This site poses a problem of mixed chemistry. An exposed loop sets aromatic rings beside an acidic side chain and open backbone groups, with a helix and strands nearby, so a binder must cover nonpolar surface while satisfying polar groups. The target is an SCP domain-containing protein from Paracoccaceae, possibly one domain of it, and the binder is a 119-residue nanobody. All structures and changes in binding here are computed, not measured.

Target sequence: MRGLVLALCLVAAPAAAWEPLNTYREGQGLAPLERAPALEEMAARHASDMAEKGYFDHVSPDGRGLTERARAVGYRYCNLAENIALGQRSPGEVFASWRNSTPHRENMRLAEVTEYGLARAQGDYWVLVLGRPGC

Starting binder: QVQLVESGGGLVQPGGSLRLSCAASGSISSMSGVGWYRQAPGEQRESVASMFILGRTYYADSVKGRFTISRDNAKNTVALQMNSLKPEDTAVYYCHARKLLAVGGEDYWGQGTQVTVSS

Folding the sequences together gives this model.
Amino acid sequence: MRGLVLALCLVAAPAAAWEPLNTYREGQGLAPLERAPALEEMAARHASDMAEKGYFDHVSPDGRGLTERARAVGYRYCNLAENIALGQRSPGEVFASWRNSTPHRENMRLAEVTEYGLARAQGDYWVLVLGRPGC
Amino acid sequence: QVQLVESGGGLVQPGGSLRLSCAASGSISSMSGVGWYRQAPGEQRESVASMFILGRTYYADSVKGRFTISRDNAKNTVALQMNSLKPEDTAVYYCHARKLLAVGGEDYWGQGTQVTVSS
């Protein structure tokens, strides 16, 4: 009951109603995730870097991965996961693609995460970061 | 499992050219990225040139206009044409291939080939 109260503040209802991720999680018996500005910034930076440098990977050409990107925005985490996609034209389309891929779907079903950030960069680069802060 | 073997390194004068080649034991056509990194003494390994999804390429600013990456899927090779070489290009050059997985990925590295640019 506590998470639903938080979702009813200024942003929670539109996020739960609009975001296919939380609709999917609730249908699976999982807690909805909160949008986190730090995770959105992480996702946006990586999506933009991929678009600018023309690569598509969880690891940038200089060898930096998800944990280095979390450190760069000051996100202290207990858990992190990431889905990336290229070419989908809407959040609904990208969610459907991830749902149809078992390893991407399993990330979206992680019980140990509490927050997310989703971003899209030019060229339809998508990044979803999932996390649990406080470690 | 992919193994990568570099060739073509050596000693060259400033302004000269070298062509590095990398032979792969397995298919590189399905890799999310193939390319070249280098490491000079006392420095971190850095990306030099890569070919990514749909043939898009990346070049480090320090080599743009001088280096050209190419790949031959039939021969399963990746090449780096290095022109107008400078002493700053002295490094061990590594062939690299990346297989993207939905979660994480796999990196394959060659053993490296020395390039020395000196008069």

Numbering is sequential along each chain, without an antibody scheme. Initially, binder S32 in CDR1 hydrogen-bonds to target D57. In CDR2, binder F52, R56 and Y58 cover target G54, Y55 and P61. In CDR3, binder R98 forms a salt bridge with target D57, while L100, A102 and V103 reach from the target's loop to its helix at P103 and H104.

Every substitution is in the binder, and each variant is built on and compared with the template, the best design so far.

## Variant 1: F52Y, I53F, L100Q

F52 rests on target Y55 and P61, L100 lies against target F56 and D57, and I53 has no steady contact. After these substitutions, the binder is predicted to show a large loss in affinity. No reliable pose emerges. Two nonpolar contact residues gain polar groups together, so blame cannot be assigned.

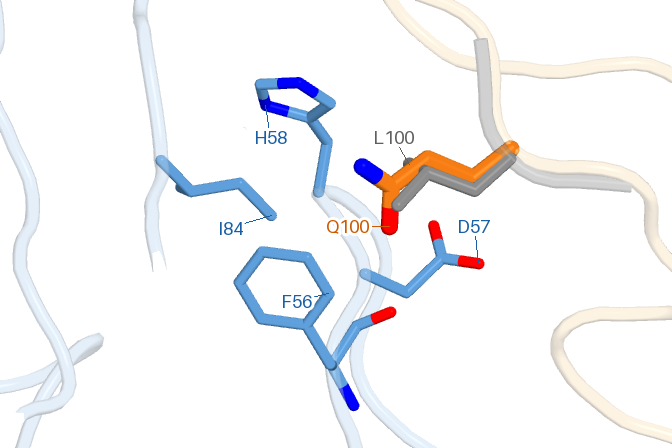
L100Q beside target F56, D57, H58 and I84, with the old side chain gray, the new one orange and the target blue. These views use one predicted model apiece and draw its polar contacts as dashes; a bond that most other predictions lack is treated as absent in the text.

## Variant 2: S30G, F52N

S30 in CDR1 has no steady partner, while F52 covers target Y55 and P61. The pair seems to diminish predicted affinity sharply. The complex cannot be placed with confidence. Asparagine may be too short for that patch, though glycine could also loosen CDR1.

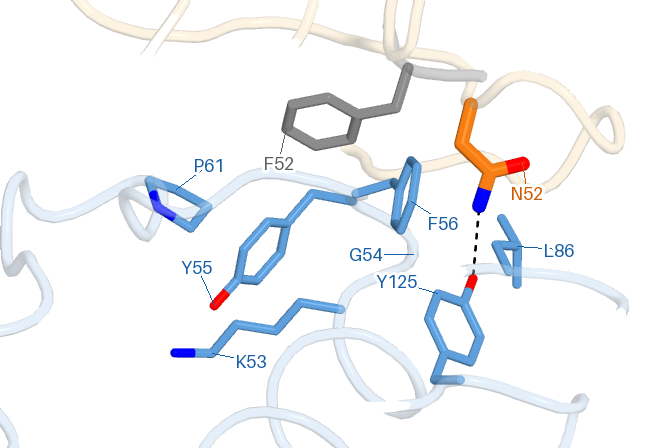
F52N near target G54, Y55 and P61.

## Variant 3: L54F, V103Q

L54 in CDR2 makes no steady contact, and V103 touches target P103. The computed verdict is stabilizing for binding, and this becomes the template. Binder F54 reaches target L86 on a strand, and Q103 hydrogen-bonds to the backbone of target P103. Added nonpolar contact and an amide donor at the helix could each contribute.

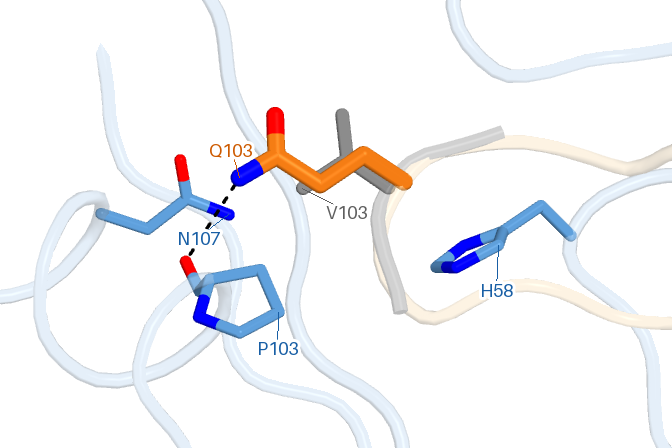
V103Q near target H58, P103 and N107.

## Variant 4: L100W, G104P

L100 now sits against target F56, D57 and I84, while G104 in CDR3 grazes target D57 and H58. In the model, these substitutions greatly weaken binding. No dependable pose remains. Tryptophan may overfill the space, or proline may restrict the loop's backbone.

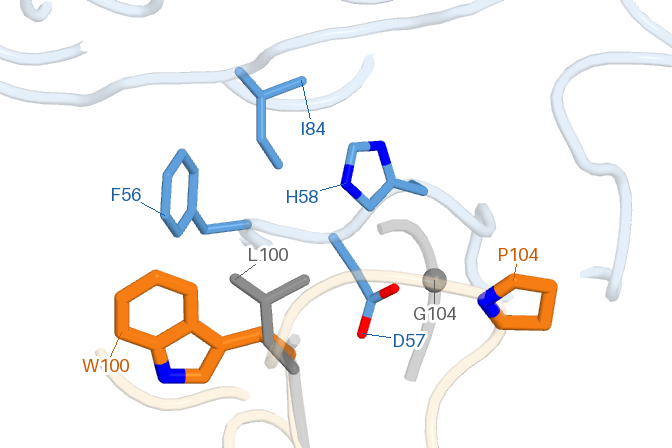
L100W and G104P laid onto the template's pose, near target F56, D57, H58 and I84.

## Variant 5: I53L, L100I

I53 only brushes target F56, whereas L100 fits against target F56, D57 and I84. After both swaps, the binder is expected to lose affinity. I100 keeps those partners and adds target H58, and L53 grazes target G54 and F56. The contacts do not explain the loss, though the altered branching may matter.

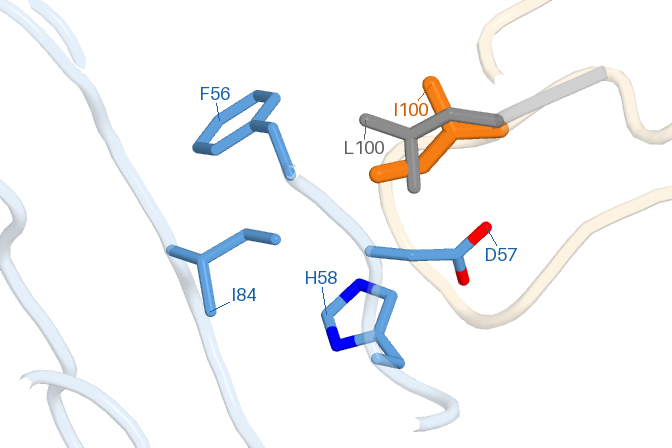
L100I among target F56, D57, H58 and I84.

## Variant 6: F52Y, R56E, Q103V

F52 covers target G54, Y55 and P61. R56 touches target G54 and bonds to the backbone of target E52, and Q103 bonds to that of target P103. The combination seems to cut predicted affinity severely. The pose becomes uncertain. Valine allowed a pose in the starting binder, so suspicion falls more on the added hydroxyl or the acid placed near target E52.

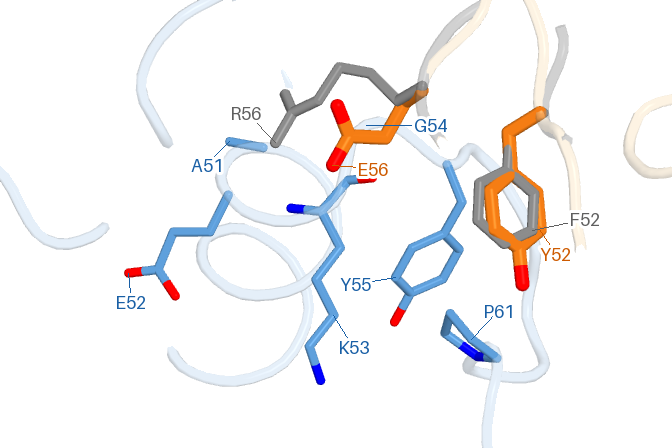
F52Y and R56E laid onto the template's pose, near target E52, G54, Y55 and P61.

## Variant 7: R56L, L100Y, G104K

R56 bonds to the backbone of target E52, L100 contacts target F56, D57 and I84, and G104 skims target D57 and H58. The predicted verdict is strongly destabilizing. No convincing complex forms. Leucine cannot donate the side-chain hydrogen bond, and two larger residues may crowd CDR3.

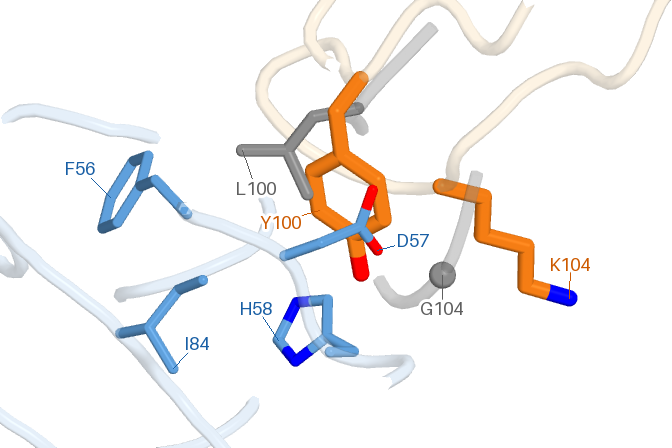
L100Y and G104K laid onto the template's pose, near target F56, D57, H58 and I84.

## Variant 8: I53L, L100R

I53 grazes target F56, and L100 lies on target F56, D57 and I84. These substitutions weaken modelled binding. L53 has no steady contact. R100 still touches target F56 and D57 and bonds to the F56 backbone, but loses I84. The new hydrogen bond may not repay the lost nonpolar contact.

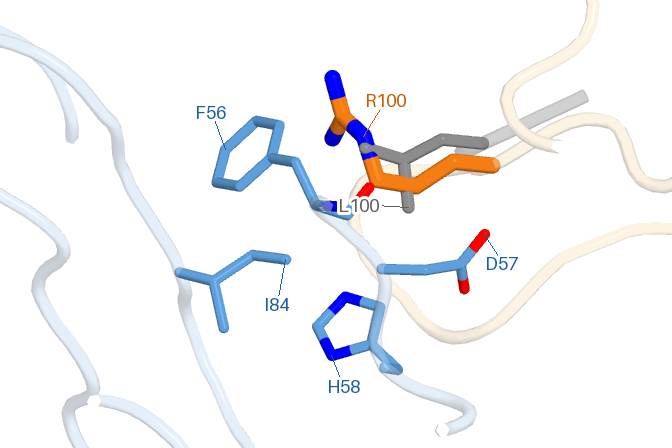
L100R beside target F56, D57, H58 and I84.

## Variant 9: V34I, F52Q

V34 in CDR1 has no steady target contact, and F52 spans target G54, Y55 and P61. After this pair, the binder is predicted to gain affinity, and both substitutions carry forward. I34 stays off the target, while Q52 retains target Y55 and P61. Binder S32 now packs against target D57, and framework S47 touches target D62 and bonds to the P61 backbone. A slimmer side chain may let the binder settle closer, though I34 could act indirectly.

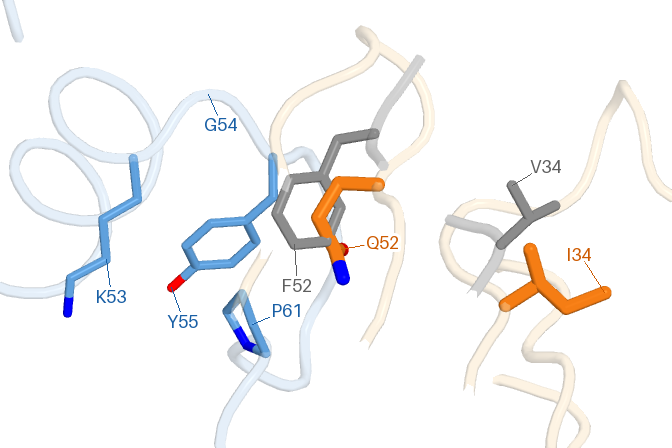
F52Q and V34I, with target G54, Y55 and P61.

## Variant 10: R98S, L100N

R98 pairs with target D57 and touches V59, while L100 contacts target F56, D57, H58 and I84. The change seems to lower predicted affinity drastically. No trustworthy pose is found. Short polar residues probably replace neither the salt bridge nor the nonpolar packing.

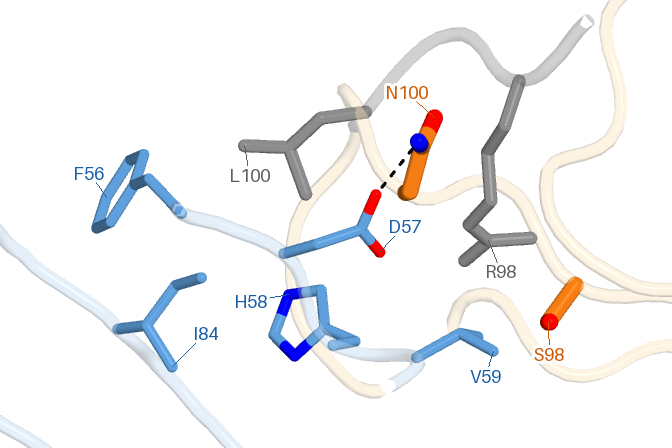
R98S and L100N near target F56, D57, V59 and I84.

## Variant 11: G33S, R56K, K99R

G33 in CDR1 and K99 in CDR3 have no steady partners. R56 lies on target K53 and G54 and bonds to the backbone of target E52. The computed verdict is stabilizing, and all three enter the template. K56 keeps the packing without the hydrogen bond, and S33 and R99 stay off the target. These contacts leave the gain unexplained, though better support for the loops is possible.

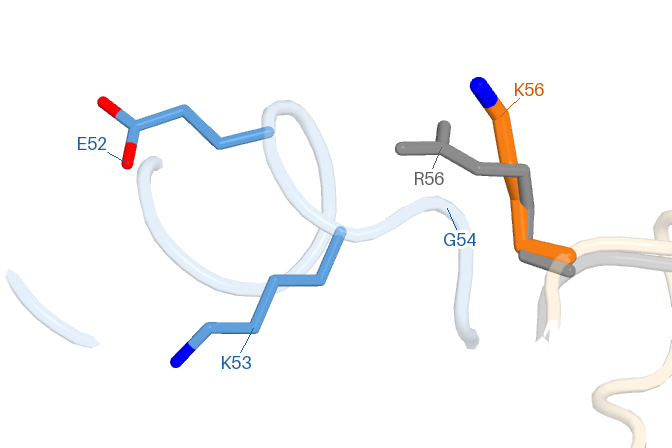
R56K beside target E52, K53 and G54.

## Variant 12: F54R, L101E

F54 packs against target F56 and L86, and L101 in CDR3 bonds through its backbone to target H58. Together the substitutions greatly weaken predicted binding. E101 keeps the backbone bond, while R54 retains target L86 but loses F56. Charge may suit this nonpolar patch poorly, although the glutamate could share the blame.

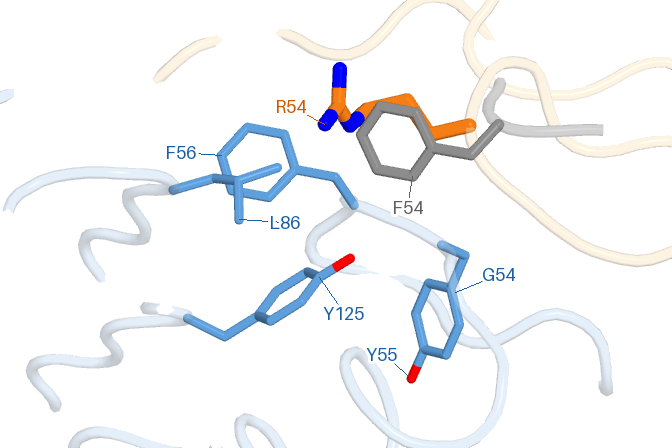
F54R near target Y55, F56 and L86.

## Variant 13: I53T, L100I

I53 has no steady contact here, and L100 meets target F56, D57, H58 and I84. After these changes, the binder shows a predicted loss in affinity. T53 grazes target F56, and I100 misses target I84. Binder F54 gains target Y55, while K56 loses target K53. Both variants with isoleucine at 100 decline, suggesting that leucine's shape matters, but both also alter position 53.

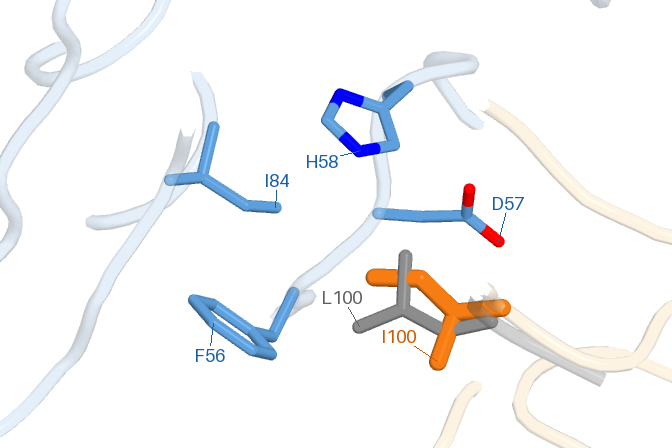
L100I with target F56, D57, H58 and I84.

## Variant 14: Q52E, A102H

Q52 lies on target Y55 and P61. A102 bonds through its backbone to target H58 and touches target P103 and H104. The pair seems to diminish modelled affinity greatly. The binder has no secure placement. Glutamate brings charge to a largely nonpolar patch, and histidine may be too bulky against the helix.

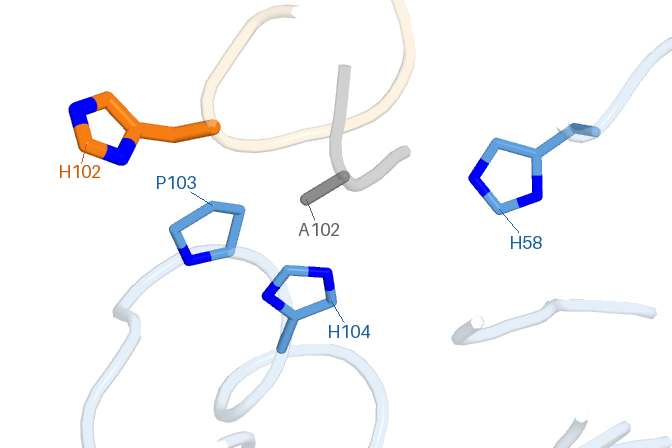
A102H laid onto the template's pose, beside target H58, P103 and H104.

## Variant 15: F54L, A102L

F54 covers target F56 and L86, while A102 nestles by target H58, P103 and H104. The predicted verdict is heavily destabilizing. L54 shifts to target G54 and Y55. L102 still touches the helix, but its backbone bond moves from target H58 to H104. Binder L101 also loses its bond to target H58, and L100 loses target I84. Extra bulk probably displaces CDR3, alongside the cost of removing the ring.

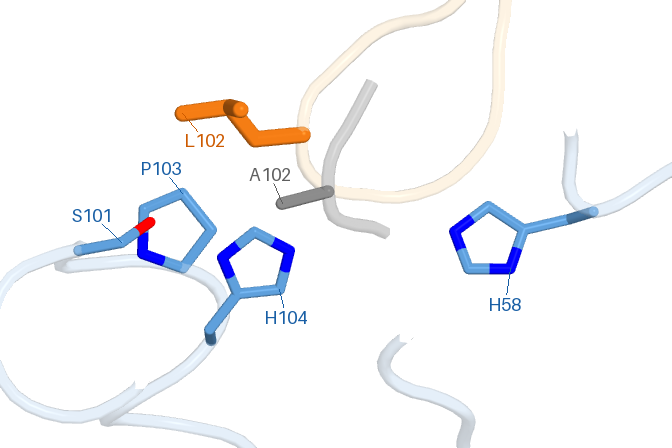
A102L near target H58, P103 and H104.

## Variant 16: K56R, L100Q, L101Y

K56 touches target K53 and G54, L100 contacts target F56, D57, H58 and I84, and the L101 backbone bonds to target H58. In the model, this set weakens binding. R56 regains the bond to target E52's backbone and Y101 preserves the one to H58, but Q100 keeps only target D57. The lost packing is the likeliest cause.

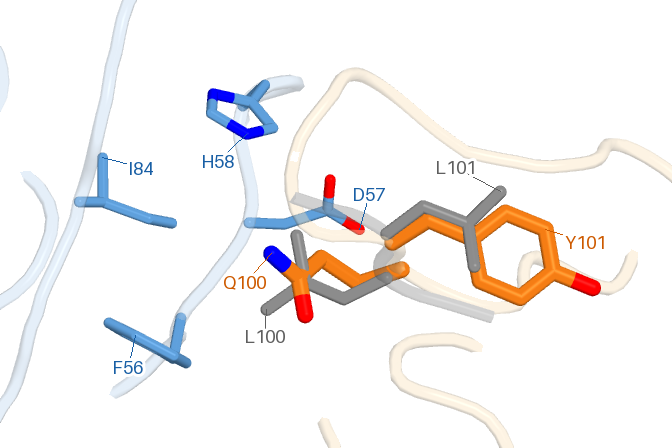
L100Q and L101Y near target F56, D57, H58 and I84.

## Variant 17: Q52A, Q103I

Q52 rests on target Y55 and P61. Q103 now packs against target P103 and hydrogen-bonds to both its backbone and target N107. After the two substitutions, a large loss in affinity is expected. No pose is well supported. Alanine has little reach, and isoleucine cannot make the amide's bonds, so either could be responsible.

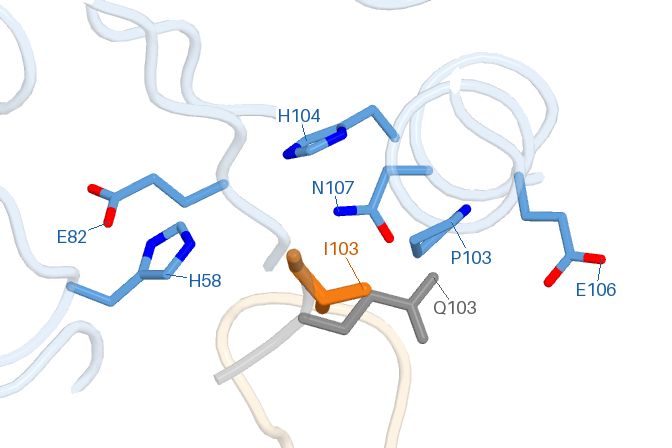
Q103I near target P103, H104 and N107.

## Variant 18: Q52N, K56R

Q52 contacts target Y55 and P61, and K56 contacts target K53 and G54. The pair seems to reduce predicted affinity steeply. The model settles on no reliable pose. Earlier designs hold a pose with R56 beside Q52, which points to asparagine, one methylene shorter, as the likelier problem.

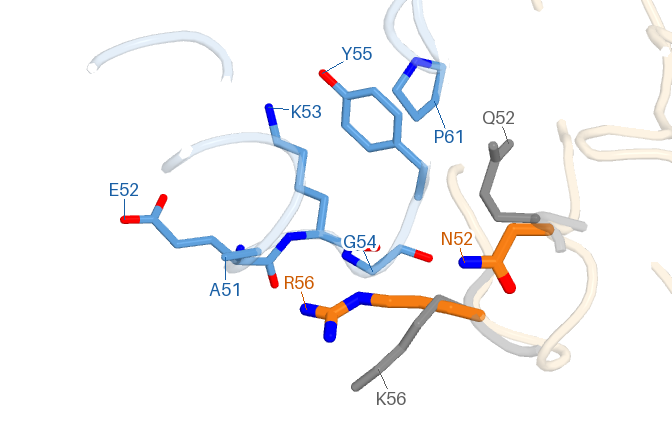
Q52N and K56R laid onto the template's pose, near target K53, G54, Y55 and P61.

## What this target wants

The best design is variant 11, which carries G33S, V34I, F52Q, L54F, R56K, K99R and V103Q. Its modelled interface is confident, and its predicted binding is far better than that of the start.

Final binder: QVQLVESGGGLVQPGGSLRLSCAASGSISSMSSIGWYRQAPGEQRESVASMQIFGKTYYADSVKGRFTISRDNAKNTVALQMNSLKPEDTAVYYCHARRLLAQGGEDYWGQGTQVTVSS

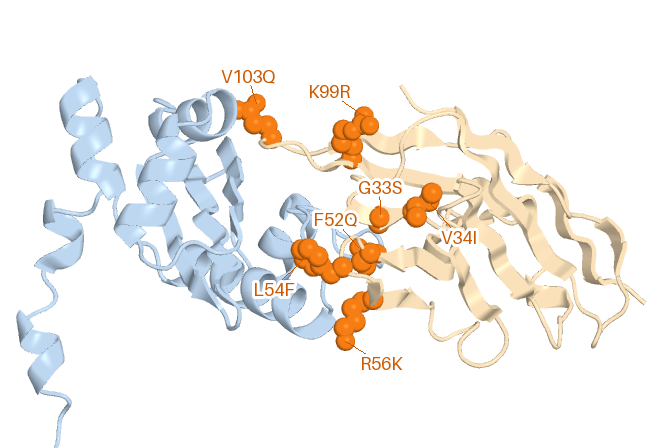
The final complex, with the target pale blue, the binder pale orange and side chains that differ from the start as orange spheres.

Since substitutions always come in groups, preferences at single positions are inferences. At the center, the predictions favor binder R98 and S32 engaging target D57, with leucine at 100 against target F56 and I84. Backbone bonds from binder 101 and 102 hold target H58. A small alanine at 102 fits beside the helix, where glutamine at 103 bonds to target P103 and N107.

In CDR2, they favor glutamine at 52 over target Y55 and P61, phenylalanine at 54 on target F56 and L86, and a long basic side chain at 56 along target K53 and G54. Binder S47 and Y58 cover target P61 and D62.

The predictions argue against replacing binder L100 or R98, enlarging A102 or G104, and giving up the ring at 54. They also disfavor short, acidic or tyrosine side chains at binder position 52.